The target is a DUF3820 family protein from Oceanimonas.

Target sequence: MAESVLPGLDQAGLLRIIRKPMPYGKYRGQPLLRLPLAYLCWMERKGWPEGALGAELALIYELKHNGLDQALYGWVRPEQQG

Starting nanobody binder, numbered sequentially along the chain: QVQLQESGGGLVQAGGSLRLSCAASGNILLIIEMGWYRQAPGKERELVASIVLEDNTNYADSVKGRFTISRDNAKNTVYLQMNSLKPEDTAVYYCAAYIVQRTPNNPDQLVIRLYWGQGTQVTVSS

This is the structural model for those sequences.
Amino acid sequence: MAESVLPGLDQAGLLRIIRKPMPYGKYRGQPLLRLPLAYLCWMERKGWPEGALGAELALIYELKHNGLDQALYGWVRPEQQG
Amino acid sequence: QVQLQESGGGLVQAGGSLRLSCAASGNILLIIEMGWYRQAPGKERELVASIVLEDNTNYADSVKGRFTISRDNAKNTVYLQMNSLKPEDTAVYYCAAYIVQRTPNNPDQLVIRLYWGQGTQVTVSS
């Protein structure tokens, strides 16, 4: 049985993911939660990156698609964008 | 696969209190948001209170100061403490939760799904 890329996801893990700075591209340095939905839709069509970043971006996409991101913005601070 | 089980409803006189509970069980990785909705006869279902994670709460204006939502993540349970109840609070109260699950066909993929409980009747008499 293959190991999940996001095993044991819990509240602390979710908070770490939404705060993670985007490592490259147009929105480099932005917390993943702050990525625009249109950008995530474009990435979904091309296919997510391999490994953890791809799984994390897919989770952010699901959060935004369900309208759950707005309730989480208070846990993401702009000065952490680097 | 996921069940939400409400309890704590009943008949109470105006000015009284009730505490609703909703326990989630099944295939759950994480519950992002839990909440309470209510529906009175002839009206649309409306949000009463919701809680994201442990401390981001939202309340309908009509219940602020009287109702308190809280959750126990160890038990996957949300509570609604309802004080100073009024006859206009009479409704069926539904628990709802946004739940992160693994997909059955690809355990490396996660989905977020909305689940509803069956509802519990709250009746507030004059």

Nothing here was measured: all structures and effects on binding are computed predictions.

Does L110P + I112V, written in full, tell only part of what changes at CDR3? The edits are L110->P + I112->V: binder L110 touches target L6, and I112 touches target L59, E62, L63 and L68. Do they make a better or a worse binder?

Prediction: A better binder, and the pair becomes the current lead. P110 keeps L6 and adds L59, while V112 packs against E62 and N66 and hydrogen-bonds to both through its backbone. The loop may sit more snugly, though neither edit can be credited alone.

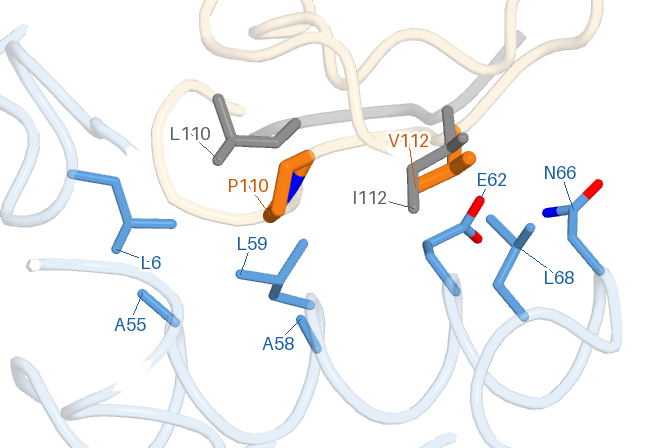
L110->P + I112->V near target L6, L59, E62 and N66, with old side chains gray, new ones orange and target residues blue. Throughout, dashed lines are the polar contacts of just the one model drawn; some don't hold up in repeat predictions, and the text doesn't count them.

Would L30->F + R102->K hurt binding? In the binder's CDR1, L30 rests on target L9, D10 and L14; R102, in CDR3, grazes target S4, L6 and P7.

Prediction: Yes, badly. The binder docks differently, with F30 on target L63, L68 and L72 and K102 making no lasting contact. The ring may not fit the leucine's place.

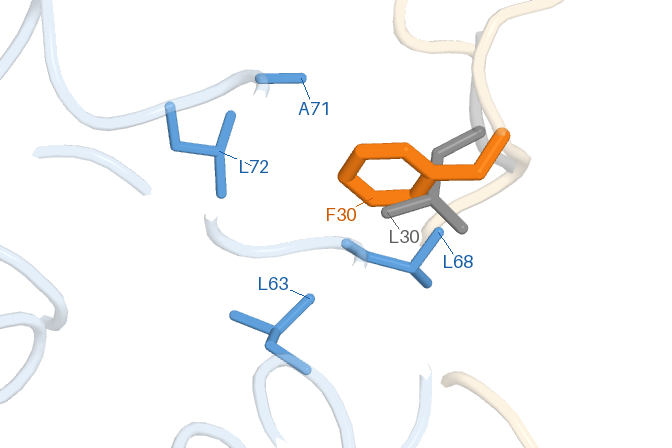
L30->F near target L63, L68 and L72, with the old binder superposed on the new pose.

Is binding enhanced by L53->F + D108->Y? Binder L53, in CDR2, lies against target Q11, L14, L72 and W75. D108, in CDR3, touches target S4 and A55 and hydrogen-bonds to S4 and the V5 backbone.

Prediction: No, diminished. F53 keeps the same partners, but Y108 only packs against S4, and binder V52 loses target A71. Either the added bulk or the lost hydrogen bonds could be responsible.

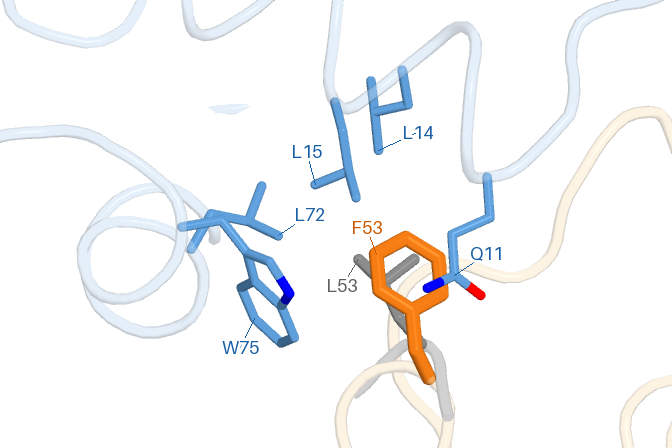
L53->F beside target Q11, L14, L72 and W75.

Is binding better after I32->V? This CDR1 isoleucine sits among target L14, L63 and L68.

Prediction: No, far worse, and no reliable pose emerges. Valine is just one carbon shorter, which suggests that this leucine cluster needs isoleucine's full reach.

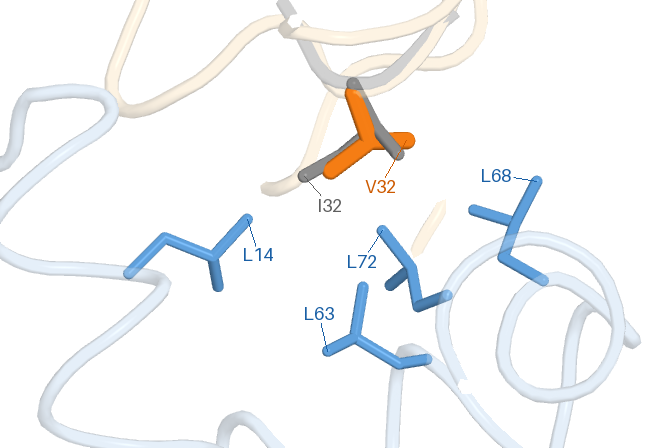
I32->V near target L14, L63 and L68, superposed on the current lead's pose.

Does L29->Y + L53->Y improve recognition? Binder L29, in CDR1, brushes target L6, P7 and L9, while L53 contacts target Q11, L14, L72 and W75.

Prediction: No, recognition worsens sharply. Y29 hydrogen-bonds to the L6 and L9 backbone, but Y53 loses L14 and L72, and binder V52 and N56 stop packing on target A71 and W75. The new bonds probably cannot repay the lost hydrophobic contact.

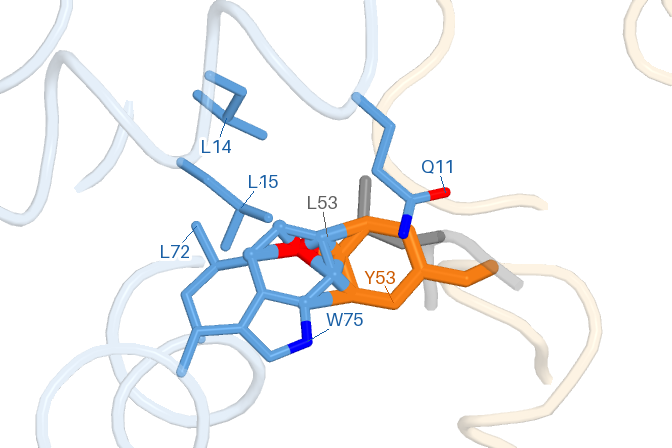
L53->Y near target Q11, L14, L72 and W75.

Does D108->E make a better or a worse binder? The aspartate touches target S4 and A55, with hydrogen bonds to S4 and the V5 backbone.

Prediction: Neither; it stays comparable, and the current lead stands. E108 holds on to S4 alone, so the V5 and A55 contacts seem dispensable.

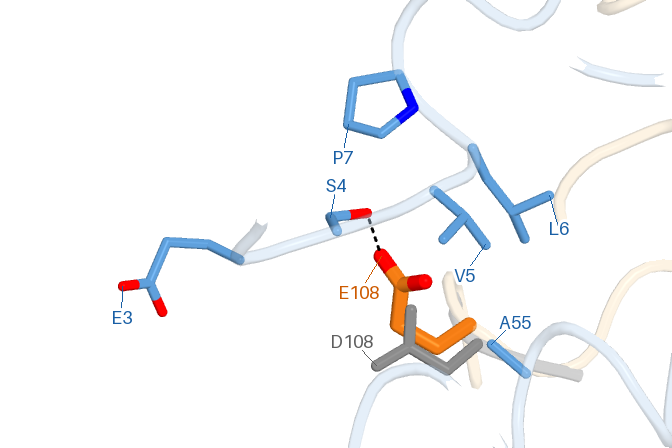
D108->E near target S4, V5 and A55.

Would Y98->L weaken the binder's grip? This CDR3 tyrosine lies against target N66 and L68.

Prediction: Yes, severely, leaving no dependable pose. A flat ring may suit this partly polar spot better than a branched aliphatic chain.

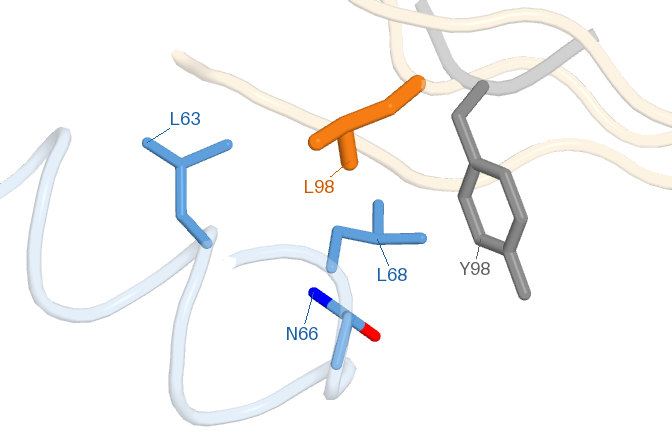
Y98->L near target L63, N66 and L68.

Is binding enhanced by Y98->H + Q109->L? Binder Y98 contacts target N66 and L68, and Q109, also in CDR3, touches target W48.

Prediction: Yes, enhanced, and both edits join the current lead. H98 and L109 keep those partners, and binder P110 gains target A58, although D108 loosens from S4 and A55. Histidine preserves a ring and leucine plausibly suits the tryptophan's hydrophobic face, but their contributions cannot be separated.

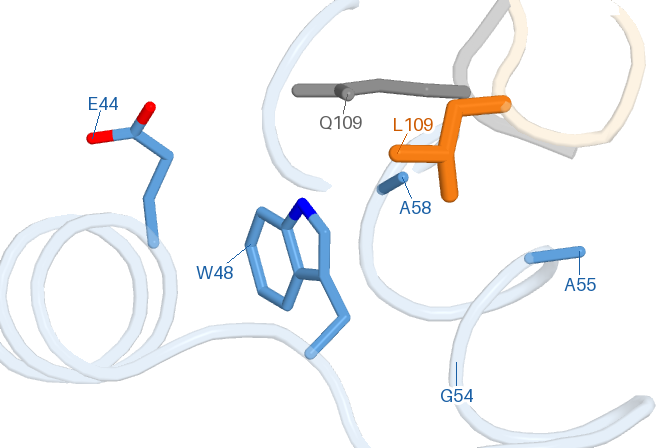
Q109->L near target W48, A55 and A58.

Is binding better after E54->Y + D108->E? Binder E54, in CDR2, only skims target Q11, and D108 now skims target E3, S4 and A55.

Prediction: No, much worse. The pose changes, putting Y54 on target E62 and E108 faintly against A71. Since D108->E alone was neutral in an earlier lead, the tyrosine is the likelier cause.

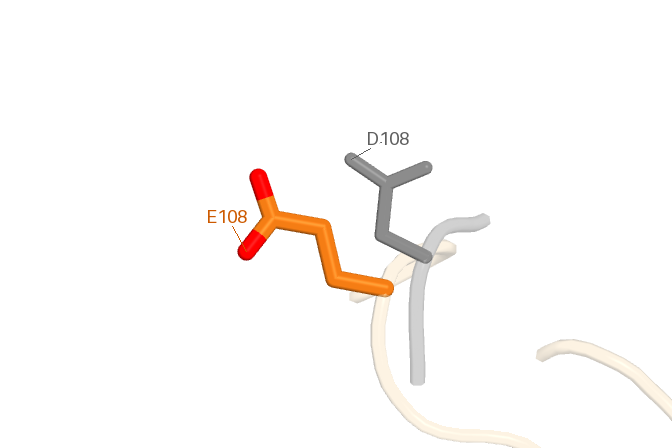
D108->E with the old binder superposed on the new pose and no target residue close enough to draw.

Does T103->R improve recognition? This CDR3 threonine has no stable contact with the target.

Prediction: Yes, recognition improves, and this mutant becomes the current lead. R103 forms a salt bridge with target E62, and binder R102 settles against target L6. The long, positive side chain apparently reaches a charge that threonine could not use.

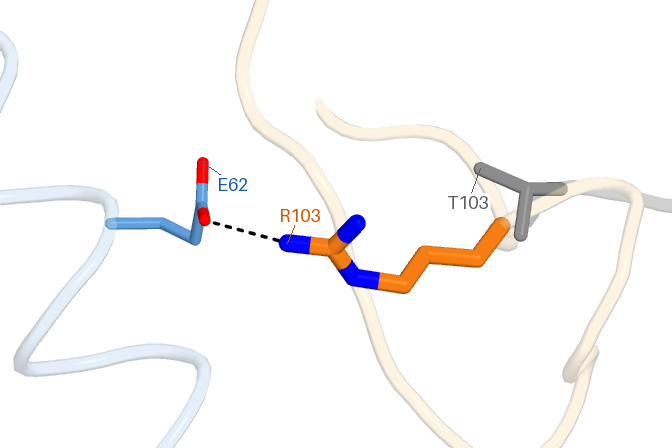
T103->R beside target E62.

Does D108->G make a better or a worse binder? The aspartate lies only loosely against target E3, L6 and A55.

Prediction: Neither, so the current lead keeps D108. Glycine grazes the same residues and target A2, suggesting that the side chain here contributes little.

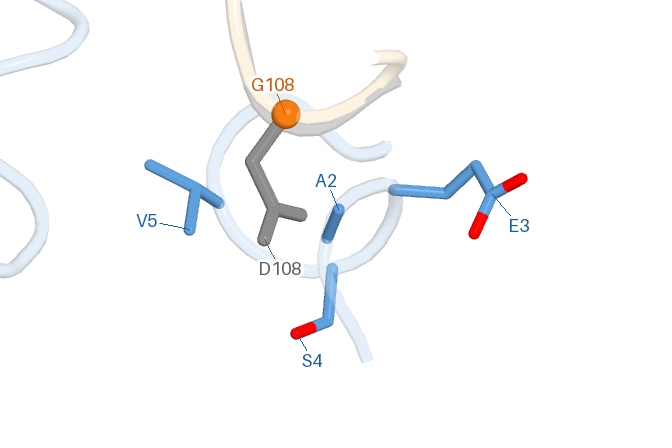
D108->G near target A2, E3, S4 and V5.

Would I32->V + R103->Q hurt binding? Binder I32 contacts target L14, L63 and L68, and R103 pairs with target E62.

Prediction: Yes, it would. V32 no longer reaches L14, neutral Q103 gives up the salt bridge, and binder R102 leaves target L6. Both edits probably cost something, given the earlier single edits at these positions.

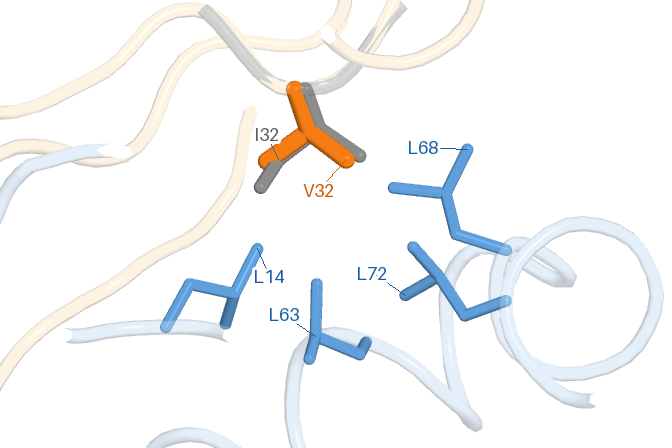
I32->V near target L14, L63 and L68.

Is binding enhanced by V112->N? The binder's valine packs against target E62 and N66, with backbone hydrogen bonds to both.

Prediction: No, greatly diminished. N112 retains only the backbone bond to E62, and binder I32 loses target L14. A polar amide seems a poor substitute for a branched hydrophobic group here.

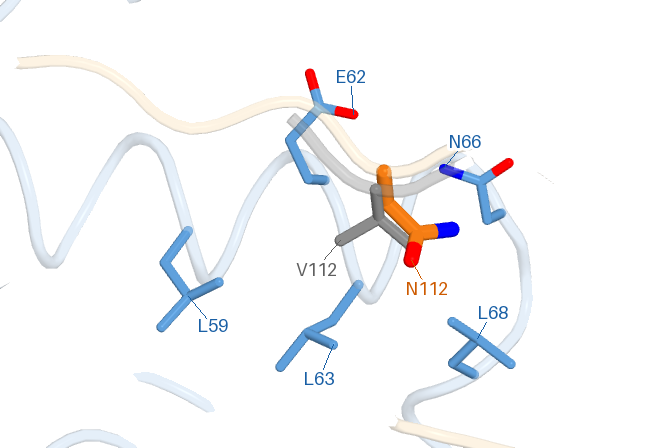
V112->N near target L59, E62 and N66.

Is binding better after V112->G, which removes the side chain resting on target E62 and N66?

Prediction: No, far worse. Again only the backbone bond to E62 survives, and binder R102 loses target L6. Together with the asparagine result, this suggests that valine's packing helps hold the backbone where it can bond to N66.

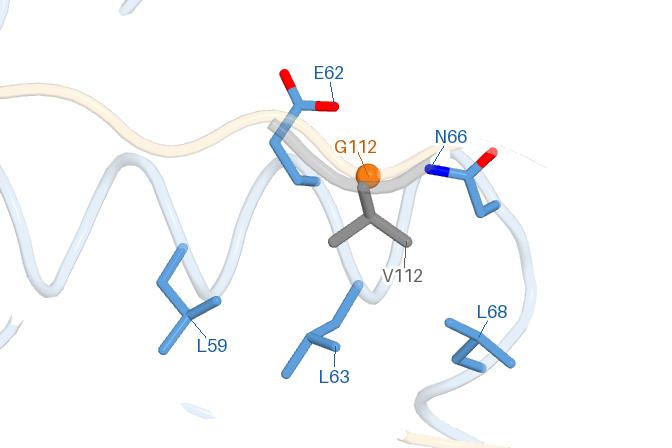
V112->G near target L59, E62 and N66.

Does L30->Y + L53->G improve recognition? Binder L30 touches target L9, D10 and L14; L53 touches target Q11, L14, L72 and W75.

Prediction: No, recognition suffers greatly. Y30 keeps its partners and adds Q11, but G53 merely grazes Q11 and W75. Binder N56 and R102 also stop packing on target W75 and L6. Emptying the hydrophobic site at 53 is a likely cause, though the tyrosine may contribute.

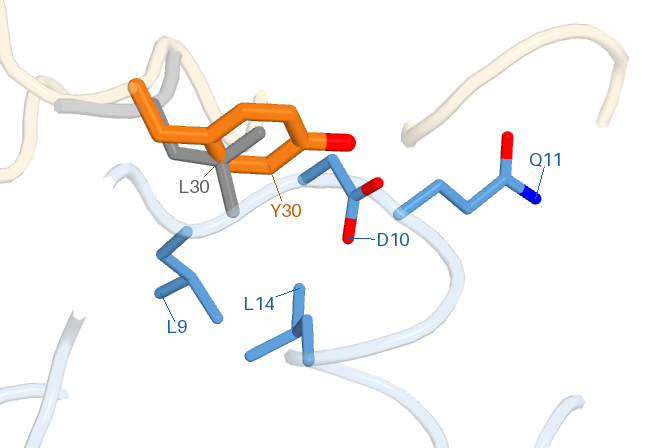
L30->Y near target L9, D10, Q11 and L14.

Does L30->H + H98->R make a better or a worse binder? Binder L30 sits on target L9, D10 and L14, and H98 on target N66 and L68.

Prediction: A much worse binder, with no trustworthy pose to explain why. Putting a polar ring and a charged chain beside target leucines may be costly.

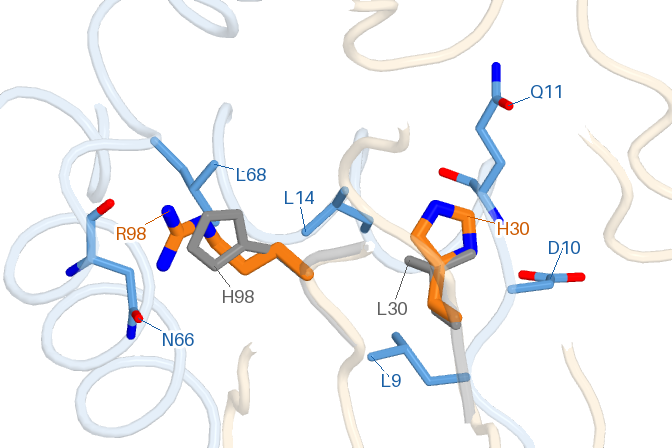
L30->H + H98->R near target L9, L14, N66 and L68, superposed on the current lead's pose.

The best design overall carries Y98->H + T103->R + Q109->L + L110->P + I112->V, all in CDR3. It is predicted to bind far better than the starting design, and its interface is modelled with confidence.

Final sequence: QVQLQESGGGLVQAGGSLRLSCAASGNILLIIEMGWYRQAPGKERELVASIVLEDNTNYADSVKGRFTISRDNAKNTVYLQMNSLKPEDTAVYYCAAHIVQRRPNNPDLPVVRLYWGQGTQVTVSS

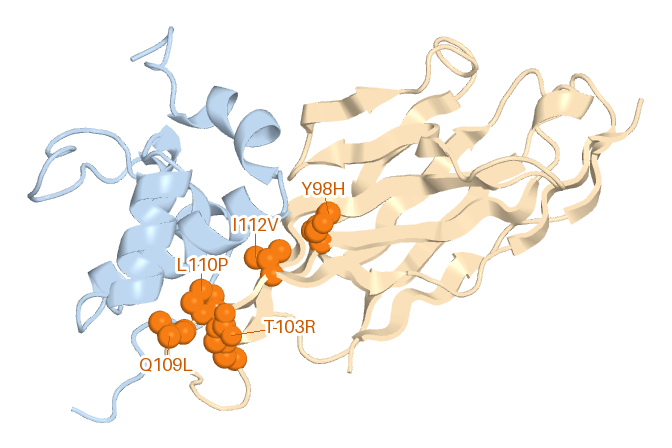
The final complex, with the target pale blue, the binder pale orange and the changed side chains as orange spheres.

What does this target want from a binder? The predictions favor aliphatic side chains on its leucine-rich surface: binder L30 against target L9 and L14, I32 among target L14, L63 and L68, and L53 against target L14, L72 and W75. In CDR3 they favor a small branched hydrophobe at 112, with backbone bonds to target E62 and N66, a ring at 98 beside target N66 and L68, and arginine at 103 to pair with E62. Binder L109 on target W48 and P110 on target L6, A58 and L59 also appear to fit, though each arrived with another edit. Position 108 tolerates glutamate or glycine.

The predictions argue against shortening I32, putting asparagine or glycine at 112, and replacing the ring at 98 with leucine. Every mutant that altered L30 or L53, or placed tyrosine at 29, 54 or 108, also fared worse, although a second edit always clouds the blame.